Mutations in a nanobody directed at a helicase-associated domain-containing protein

Target, a helicase-associated domain-containing protein from Streptomycetaceae (possibly a single domain of it): MVYCIEKLGRGSGAFERGVAALAQYKNRASSLTAPRSHVEHLEDRTEVKLGVFLSNTKSRRAKLTEDKLQALADLGLHWP

Starting nanobody (VHH, 112 residues): EVQLVESGGGLVQAGGSLRLSCVASGIPISRGLLAWYRQPPGNERDWVATIVLSLIRYADSVKGRFTVSRDNAKNTLYLQMNSLEPEDTATYYCWDYIKQIWGQGTLVTVSS

The predicted pose of the binder on its target:
């Protein structure tokens, strides 16, 4: 298990793991809508709380950098 | 219109190195959600590595030996494979999560 030391950055890679989980979920379920309680398991067995990721990312979308917004848009995820 | 083309496979001795390339067209590699998979002869496809933005994740079996990188100017994803073992023998594929497409694959054979 790869660890993230707090001095190297809190939540390092969390957004990227969220995007990976969303892509995986979309490919399986053909949907960008997941229940808030949904947990997705990545190929390395990392657990991602995808439902929480989607909710939090929507709430914080004004603070996302352009490259992160584009990654979500490439998967078809847009918010007004 | 999206296309992925792998190259760089071949025959290599155990302990050797190879670098595989996946040239993308129709998508910018810098924005891609891409992965390397491999299919050993007579087996199912196994996940090798995934790259999302700056985050790269590796299968346990290749950690420390394989490295993913990209060259945005050449729109190319790389897989540097070091310390190759016979168990690494497989056809290696590039996968795009966004468009759900595979490349044609490139064969790597690692001999004892």
């Amino acid at each position: 298990m790869v660890y993230c030391i707090e001095k190297l950055g809190r939540g390092s890679g969390a957004f990227e793991r969220g995007v990976a989980a969303l892509a995986q979920y979309k490919n399986r379920a053909s949907s960008l809508t997941a229940p808030r309680s949904h947990v997705e398991h990545l190929e390395d067995r990392t657990e991602v709380k995808l439902g929480v990721f989607l909710s939090n990312t929507k709430s914080r979308r004004a603070k996302l950098t352009e490259d992160k917004l584009q990654a979500l848009a490439d998967l078809g995820l847009h918010w007004p | 219109e999206v296309q992925l083309v792998e190259s760089g496979g071949g025959l290599v001795q155990a302990g050797g190195s190879l670098r595989l390339s996946c040239v993308a067209s129709g998508i910018p590699i810098s924005r891609g959600l891409l992965a390397w998979y491999r299919q050993p002869p007579g087996n199912e496809r196994d996940w090798v590595a995934t790259i999302v933005l700056s985050l790269i994740r590796y299968a346990d079996s290749v950690k420390g030996r394989f490295t993913v990188s990209r060259d945005n100017a050449k729109n190319t994803l790389y897989l540097q494979m070091n310390s190759l073992e016979p168990e690494d023998t497989a056809t290696y594929y590039c996968w795009d999560y966004i468009k759900q497409i595979w490349g044609q694959g490139t064969l790597v054979t690692v001999s004892s």

The site comprised two mainly helical stretches of the target, Gly13 to Asn27 and Asp67 to Leu75, together with strand residue Leu42 and the acidic loop pair Glu43 and Asp44. The binder initially met it with Arg31 and Leu33 in CDR1, framework Trp47, Val52, Leu53, Leu55 and Arg57 in CDR2, and Tyr97, Ile98 and Gln100 in CDR3. Numbering was sequential along each chain and followed no antibody scheme.

All structures and binding outcomes were computed, and none was measured. Each design was made from, and compared with, the best one up to that point, called the parent sequence.

1. The combination of Val52His, Arg57Tyr and Tyr97Thr was predicted to hurt binding severely. In the parent sequence, Val52 lay against target Glu16, Val19 and Ala20, Arg57 formed salt bridges with target Glu43 and Asp44, and Tyr97 hydrogen-bonded to Glu43. The mutant could not be placed reliably on the target. Removing a positive charge and shortening a hydrogen-bond donor may have released the acidic loop, although the three effects could not be separated.

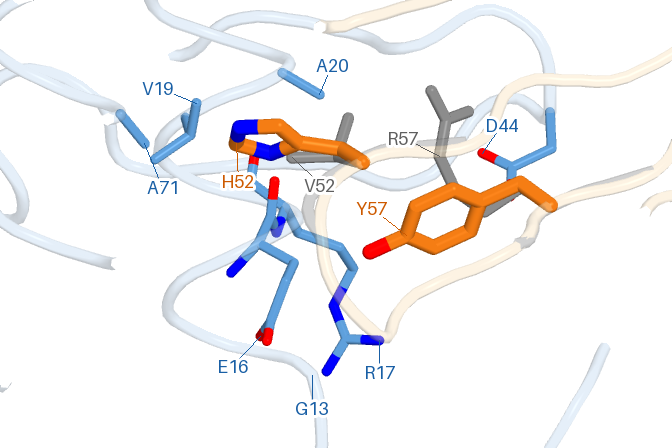
Arg57Tyr and Val52His laid onto the parent pose near target Glu16, Val19, Ala20 and Asp44, with old side chains gray, new ones orange and target residues blue. Only one of the repeated predictions is pictured each time, with dashes for its possible hydrogen bonds; a bond that most other predictions lack is treated as absent in the text.

2. What Leu33Phe, Ser54Arg and Leu55Val did was sharply reduce predicted binding. Leu33 had contacted target Val19 and Leu75, Ser54 had only grazed target Glu16, and Leu55 had covered target Gly13, Glu16 and Arg17. No dependable binding mode emerged. A rigid ring at 33 may have crowded the helices, while valine at 55 may have been too short to reach its partners.

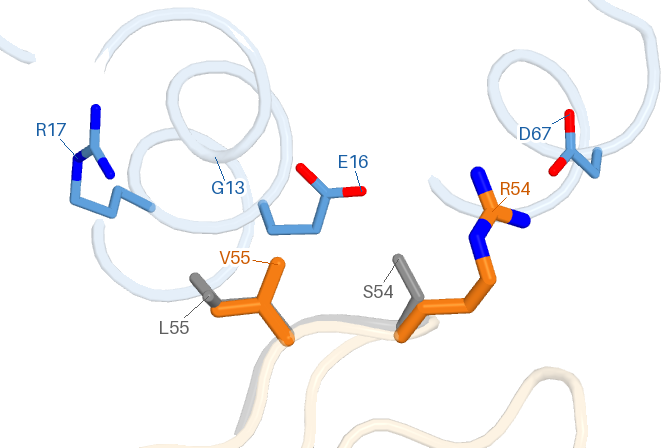
Leu55Val and Ser54Arg with target Gly13, Glu16, Arg17 and Asp67.

3. The Arg31His, Tyr97Lys form of the binder was expected to grip the target far less tightly. His31 kept arginine's contact with target Gln70 but lost the salt bridge to target Asp74, consistent with a shorter, mostly uncharged side chain. Lys97 stayed against target Ala23, replaced the hydrogen bond to target Glu43 with a salt bridge, and made a backbone hydrogen bond to target Asn27. Target Leu75 lost contact with binder Leu33 and gained it with Ile98. The new interactions apparently did not make up for those lost.

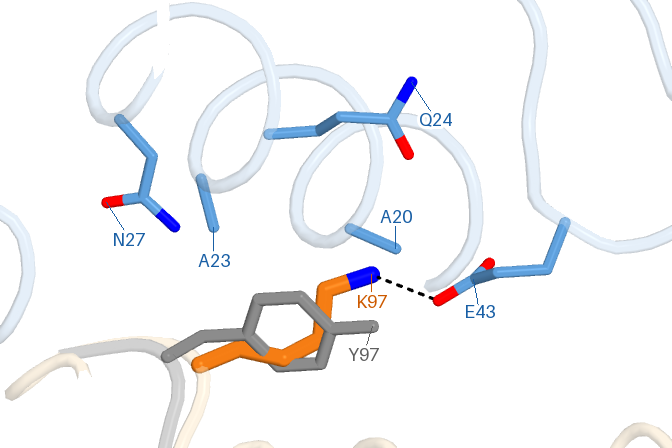
Tyr97Lys with target Ala23, Gln24, Asn27 and Glu43.

4. When Arg31His was applied alone, the modelled association weakened greatly. Arginine had lain along target Gln70 and paired with Asp74, whereas histidine scarcely reached either. The binder shifted, and both Arg57 and Tyr97 lost their bonds to target Glu43. Arg57 instead hydrogen-bonded to target Thr46 and approached the like charge of target Arg17. In this background, the Arg31 salt bridge seemed to help hold the whole binder in register.

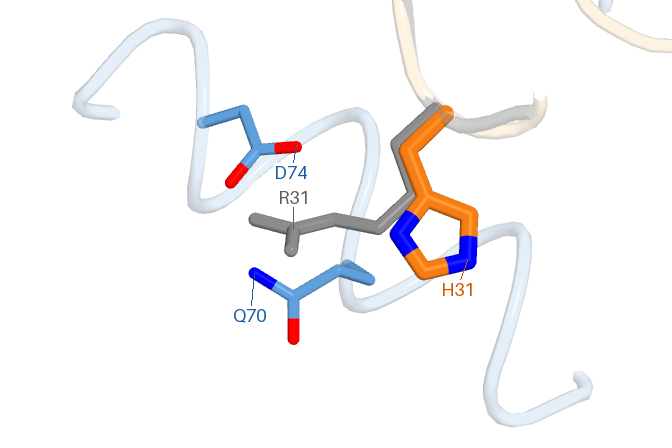
Arg31His with target Gln70 and Asp74.

5. For Arg31His with Arg57Met, the predicted outcome was a large loss of affinity. The binder adopted a different orientation. His31 left target Gln70 and Asp74 for Glu6 and Lys7, and Met57 left the acidic loop for target Ala23, Lys26 and Leu75. With both arginines gone, the original orientation had probably lost its electrostatic anchors.

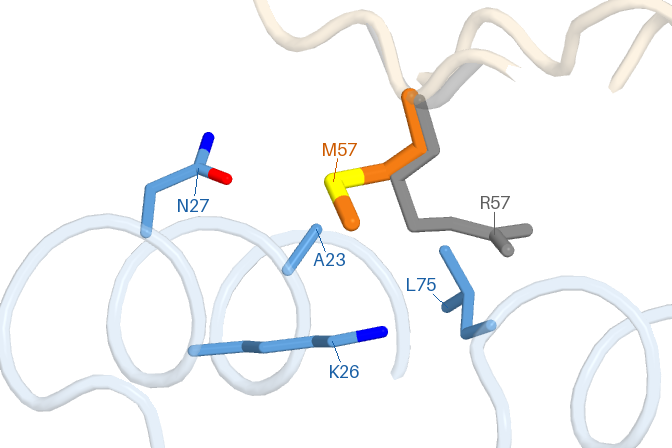
Arg57Met, with the parent binder laid onto the new pose, near target Ala23, Lys26, Asn27 and Leu75.

6. With Leu53Gly and Tyr97His, predicted binding became much worse. Leu53 had nestled among target Phe15, Glu16 and Ala71, and Tyr97 had touched target Ala23 while bonding to Glu43. The mutant's position was uncertain. Glycine offered no side chain to cover the nonpolar patch, and histidine may have fallen short of Glu43. The starting sequence remained the parent.

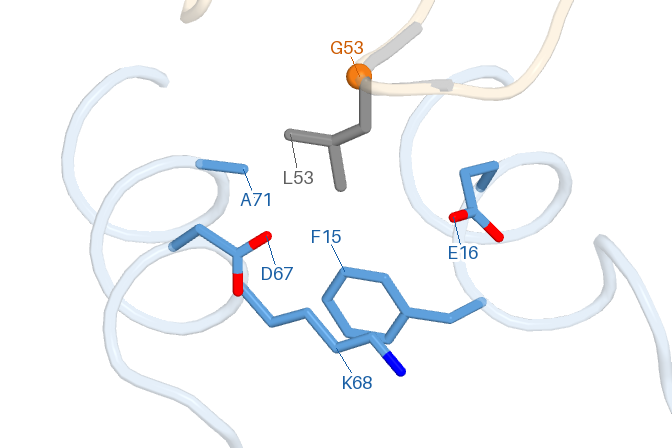
Leu53Gly laid onto the parent pose near target Phe15, Glu16 and Ala71.

7. The combination of Arg31His, Leu33Val and Tyr97Lys was predicted to help binding. His31 lay against target Gln70 and Ala71, without the former salt bridge, and Val33 touched target Ala20 where leucine had touched Val19 and Leu75. Lys97 retained contact with target Ala23 and formed a salt bridge with Glu43, a hydrogen bond with Gln24 and a backbone hydrogen bond with Asn27. Binder Thr50 gained a hydrogen bond to Glu43, and Ile98 reached Leu75. Only Leu33Val distinguished this design from design 3, so valine made the difference in this background, perhaps because its smaller size let the surrounding polar groups seat better. All three mutations were carried forward in the new parent sequence.

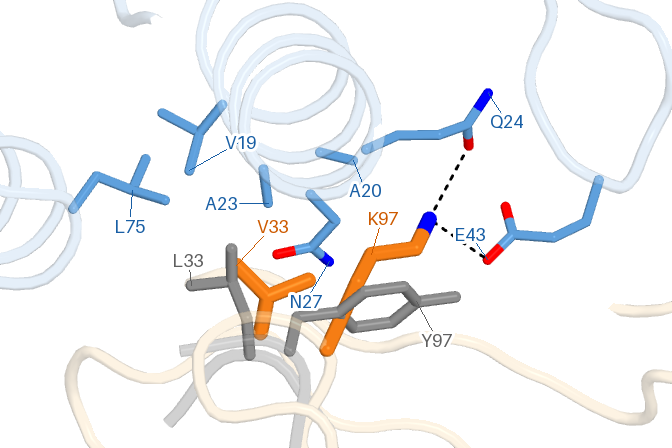
Tyr97Lys and Leu33Val with target Val19, Ala20, Ala23, Gln24, Asn27 and Glu43.

8. The effect of Leu55Arg and Arg57Lys was to reduce computed binding greatly. Leu55 had rested on target Gly13 and Glu16, while Arg57 had touched target Leu42 and bridged Glu43 and Asp44. The mutant found no convincing placement. Arg55 may have been repelled by target Arg17, and lysine, though positive, lacked the broad guanidinium group suited to engaging two carboxylates.

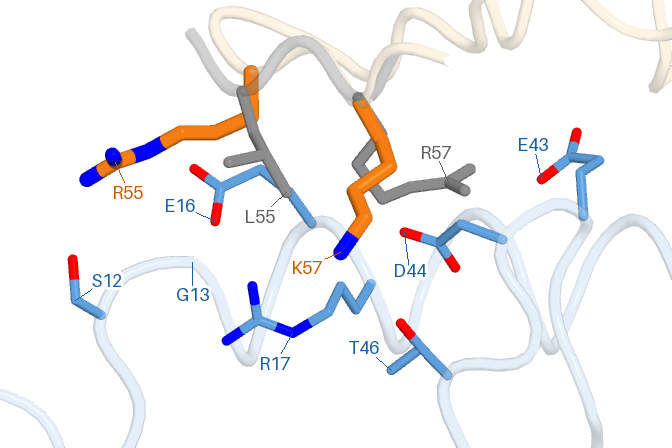
Leu55Arg and Arg57Lys laid onto the parent pose near target Gly13, Glu16, Arg17, Glu43 and Asp44.

9. The Thr50Gln, Ser54Met form was predicted to hold the target much more loosely. Thr50 had hydrogen-bonded to target Glu43, and Ser54 had made only glancing contact with target Glu16. No trustworthy complex was obtained. Glutamine could also donate hydrogen bonds, but its length may have been unsuitable where threonine already reached. Methionine added grease beside an acidic surface.

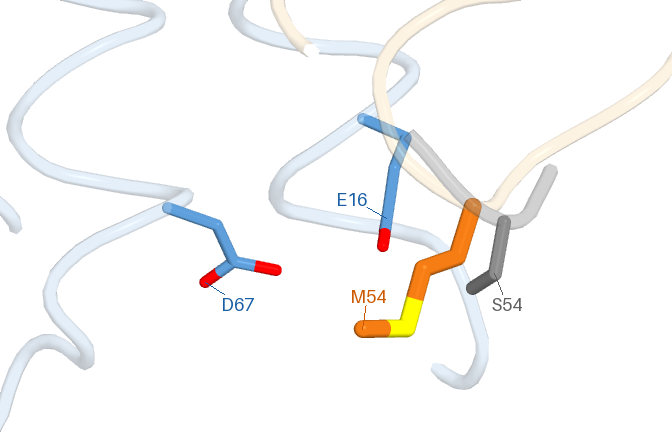
Ser54Met laid onto the parent pose near target Glu16 and Asp67.

10. When Leu53Val and Lys97Thr were applied, the association was expected to weaken substantially. Leu53 had spanned target Phe15, Glu16, Asp67, Lys68 and Ala71, and Lys97 had linked target Gln24, Asn27 and Glu43. The mutant's placement was unresolved. Both replacements were shorter and branched near the backbone, so lost reach was a plausible cause, along with the lost charge at 97.

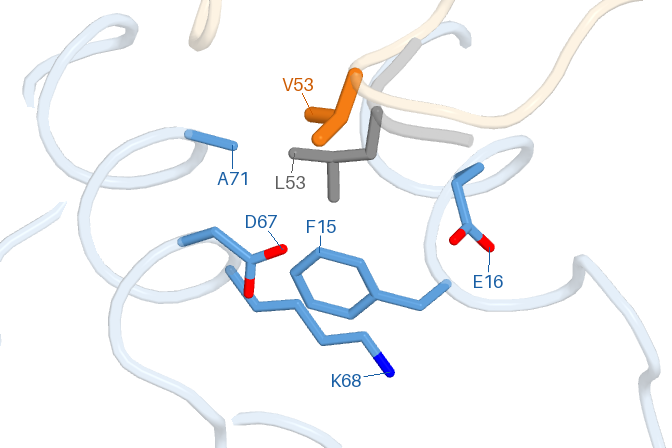
Leu53Val laid onto the parent pose near target Phe15, Glu16, Asp67, Lys68 and Ala71.

11. For Gly32Thr, Arg57Leu and Lys97Trp, the prediction was a steep loss of affinity. Gly32 had just brushed target Asp74, while Arg57 and Lys97 had supplied the salt bridges to the target's acidic loop. No reliable binding geometry resulted. Replacing both cations with hydrophobic residues probably left Glu43 and Asp44 poorly compensated, and the effect of Thr32 could not be distinguished.

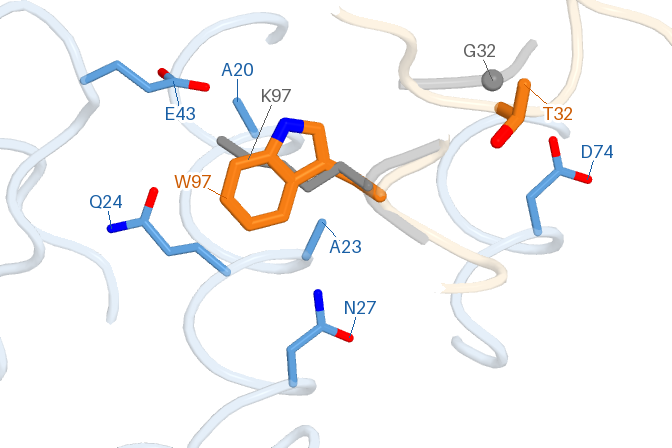
Lys97Trp and Gly32Thr laid onto the parent pose near target Ala23, Gln24, Asn27, Glu43 and Asp74.

12. With Val52Met and Leu55Arg, modelled binding became far worse. Val52 had sat against target Glu16 and Val19, and Leu55 against target Gly13 and Glu16. The mutant could not be positioned with confidence. Longer side chains may have fitted poorly so close to the helix, and Arg55 again brought positive charge near target Arg17.

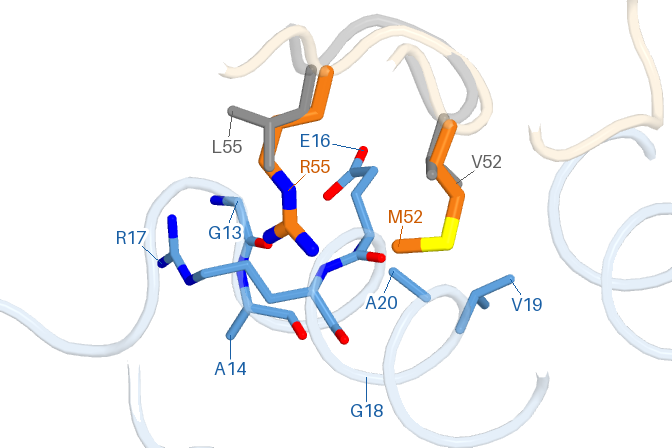
Leu55Arg and Val52Met laid onto the parent pose near target Gly13, Glu16, Arg17 and Val19.

13. The Pro28Thr mutation was predicted to help binding. In CDR1, Pro28 had made no persistent contact with the target, and Thr28 only skimmed target Asp74, so direct contacts did not explain the gain. Removing proline's backbone constraint may have allowed the loop to settle more favorably. This design became the parent sequence.

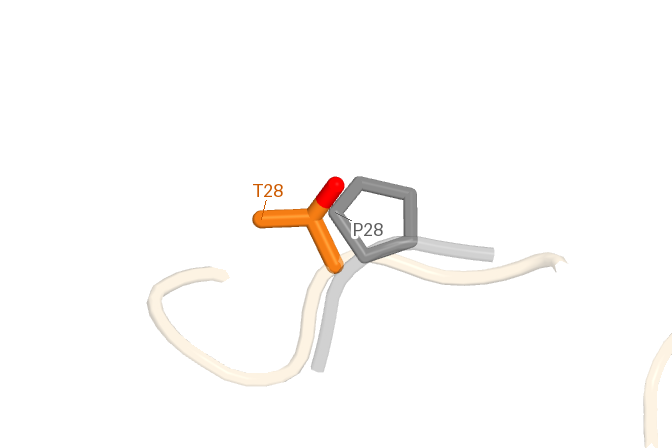
Pro28Thr, with no target residue close enough to be drawn.

14. What Leu53Tyr, Lys97Arg and Ile98Thr did was markedly reduce predicted binding. Leu53 had contacted target Phe15, Glu16, Asp67 and Lys68, Lys97 had bonded to target Gln24, Asn27 and Glu43, and Ile98 had lain against target Asp74 and Leu75. No well-defined complex emerged. Tyr53 may have been too bulky, or Arg97 may have fitted badly despite preserving the charge, but none of the three could be singled out.

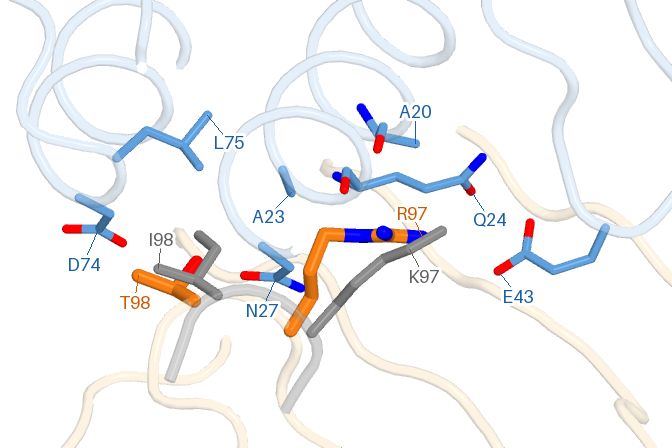
Lys97Arg and Ile98Thr laid onto the parent pose near target Gln24, Asn27, Glu43, Asp74 and Leu75.

15. The Thr50Arg, Arg57Tyr form was computed to grip the target far less tightly. The mutations replaced both the Thr50 hydrogen bond to target Glu43 and the Arg57 salt bridges to Glu43 and Asp44, and the resulting orientation was uncertain. Moving the arginine to position 50 preserved net charge but apparently not the geometry that suited the acidic loop.

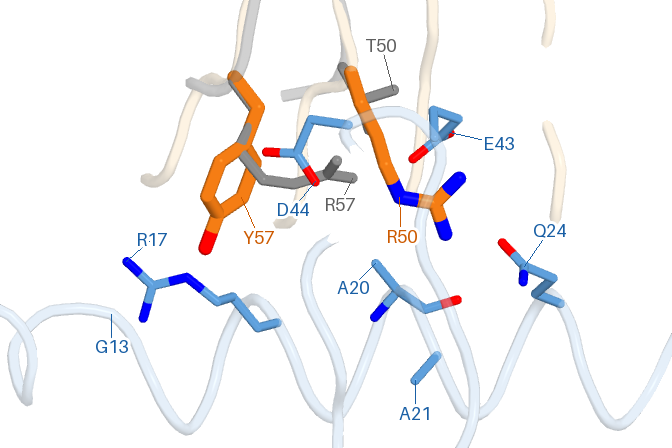
Arg57Tyr and Thr50Arg laid onto the parent pose near target Arg17, Ala20, Gln24, Glu43 and Asp44.

16. When Ile98Thr and Gln100Asn were applied, the association was predicted to strengthen. Thr98 kept the contacts with target Asp74 and Leu75, and Asn100 kept that with target Asn27. Binder Val33 gained contact with target Val19 and Ala20, and His31 with target Asp67. His31 lost a hydrogen bond to Asp74, while Lys97 lost its contact with target Ala23 and its hydrogen bond to Gln24. The two smaller side chains may have let the binder sit closer to the helices, though neither was tested alone. Thr98 was therefore tolerable here, despite its presence in design 14, and both mutations entered the parent sequence.

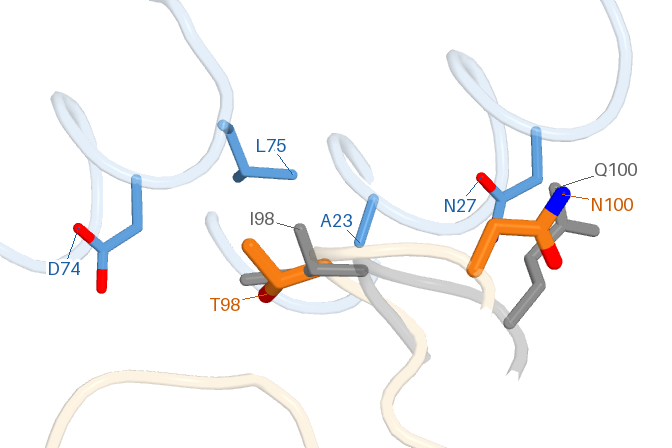
Ile98Thr and Gln100Asn with target Ala23, Asn27, Asp74 and Leu75.

17. For Leu53Ser with Ile56Leu, the predicted outcome was a major loss of affinity. Ser53 touched only target Glu16, giving up Phe15, Asp67 and Lys68, while neither residue at 56 made lasting target contact. Binder Arg57 lost target Leu42 and the Glu43 salt bridge, bonded to target Thr46 and neared target Arg17, much as in design 4. The small, polar Ser53 was the likelier cause, suggesting that leucine helped to position the rest of CDR2.

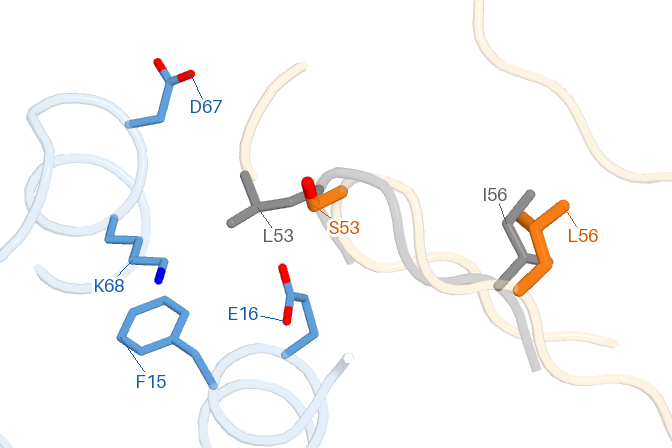
Leu53Ser and Ile56Leu with target Phe15, Glu16, Asp67 and Lys68.

18. With Val52Gln, Leu53Phe and Ser54Lys, predicted binding became much worse. Gln52 kept target Glu16 and Val19 but lost Ala20, Phe53 exchanged target Lys68 for Ala71, and Lys54 lost serine's faint contact with Glu16. Binder Lys97 regained its hydrogen bond to target Gln24, but Val33 lost target Ala23 and Leu55 lost target Gly13. The bulkier loop may have lain less snugly on the helix, although these modest differences did not fully explain so large a drop.

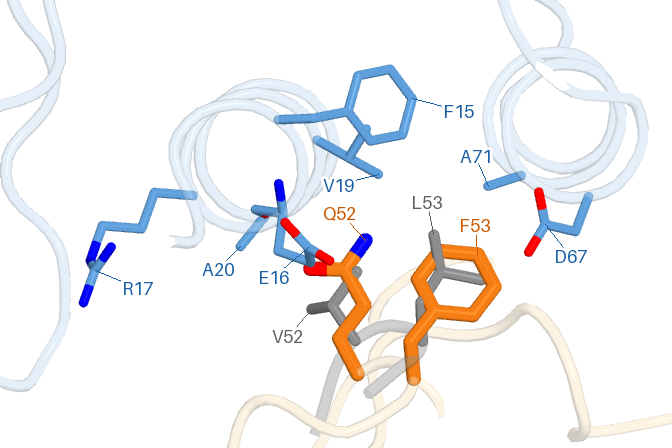
Leu53Phe and Val52Gln with target Phe15, Glu16, Val19, Ala20, Asp67 and Ala71.

19. The pairing of Val52Ile and Leu53Ser was predicted to hurt binding badly. Val52 had fitted against target Glu16, Val19 and Ala20, and Leu53 against target Phe15, Glu16, Asp67 and Lys68. No credible placement was found. Ser53 probably left its patch uncovered, as in design 17, so the result said little about isoleucine at 52.

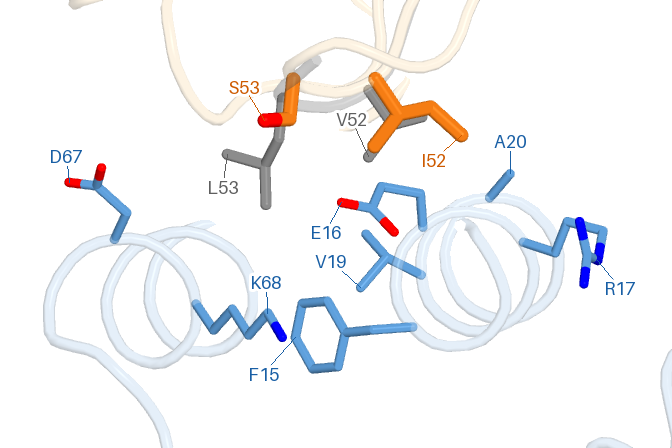
Val52Ile and Leu53Ser laid onto the parent pose near target Phe15, Glu16, Val19, Ala20, Asp67 and Lys68.

Design 16 was the best overall, carrying Pro28Thr, Arg31His, Leu33Val, Tyr97Lys, Ile98Thr and Gln100Asn. Its interface was modelled with confidence, and its predicted binding was far better than that of the starting nanobody.

Final sequence: EVQLVESGGGLVQAGGSLRLSCVASGITISHGVLAWYRQPPGNERDWVATIVLSLIRYADSVKGRFTVSRDNAKNTLYLQMNSLEPEDTATYYCWDKTKNIWGQGTLVTVSS

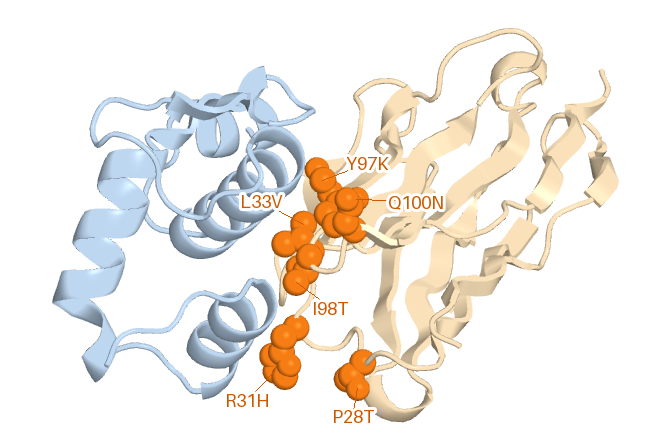
The whole final complex, with the target pale blue, the binder pale orange and the side chains that differ from the start as orange spheres.

The predictions favored a binder that met the target's acidic loop with well-placed positive charges and its helices with compact side chains. At the loop, binder Arg57 paired with Glu43 and Asp44, Lys97 paired with Glu43, Thr50 added a short hydrogen-bonding group, and Trp47 lay against both acids. On the helices, the favored arrangement was a small aliphatic residue at binder positions 33 and 52, facing target Val19 and Ala20, with leucine at 53 beside target Phe15 and at 55 beside target Gly13 and Glu16. Smaller polar residues suited binder positions 98 and 100, against target Asp74, Leu75 and Asn27, and threonine was preferred to proline at 28. His31 was favored only in the company of Val33 and Lys97.

The predictions disfavored removing the charges facing the acidic loop, shrinking or enlarging Leu53, and adding long or bulky side chains to CDR2. Even the designs that exchanged lysine and arginine fared poorly. Most of these mutations were tested in combination, so the evidence supported keeping CDR2 intact as a whole more firmly than it excluded any single replacement.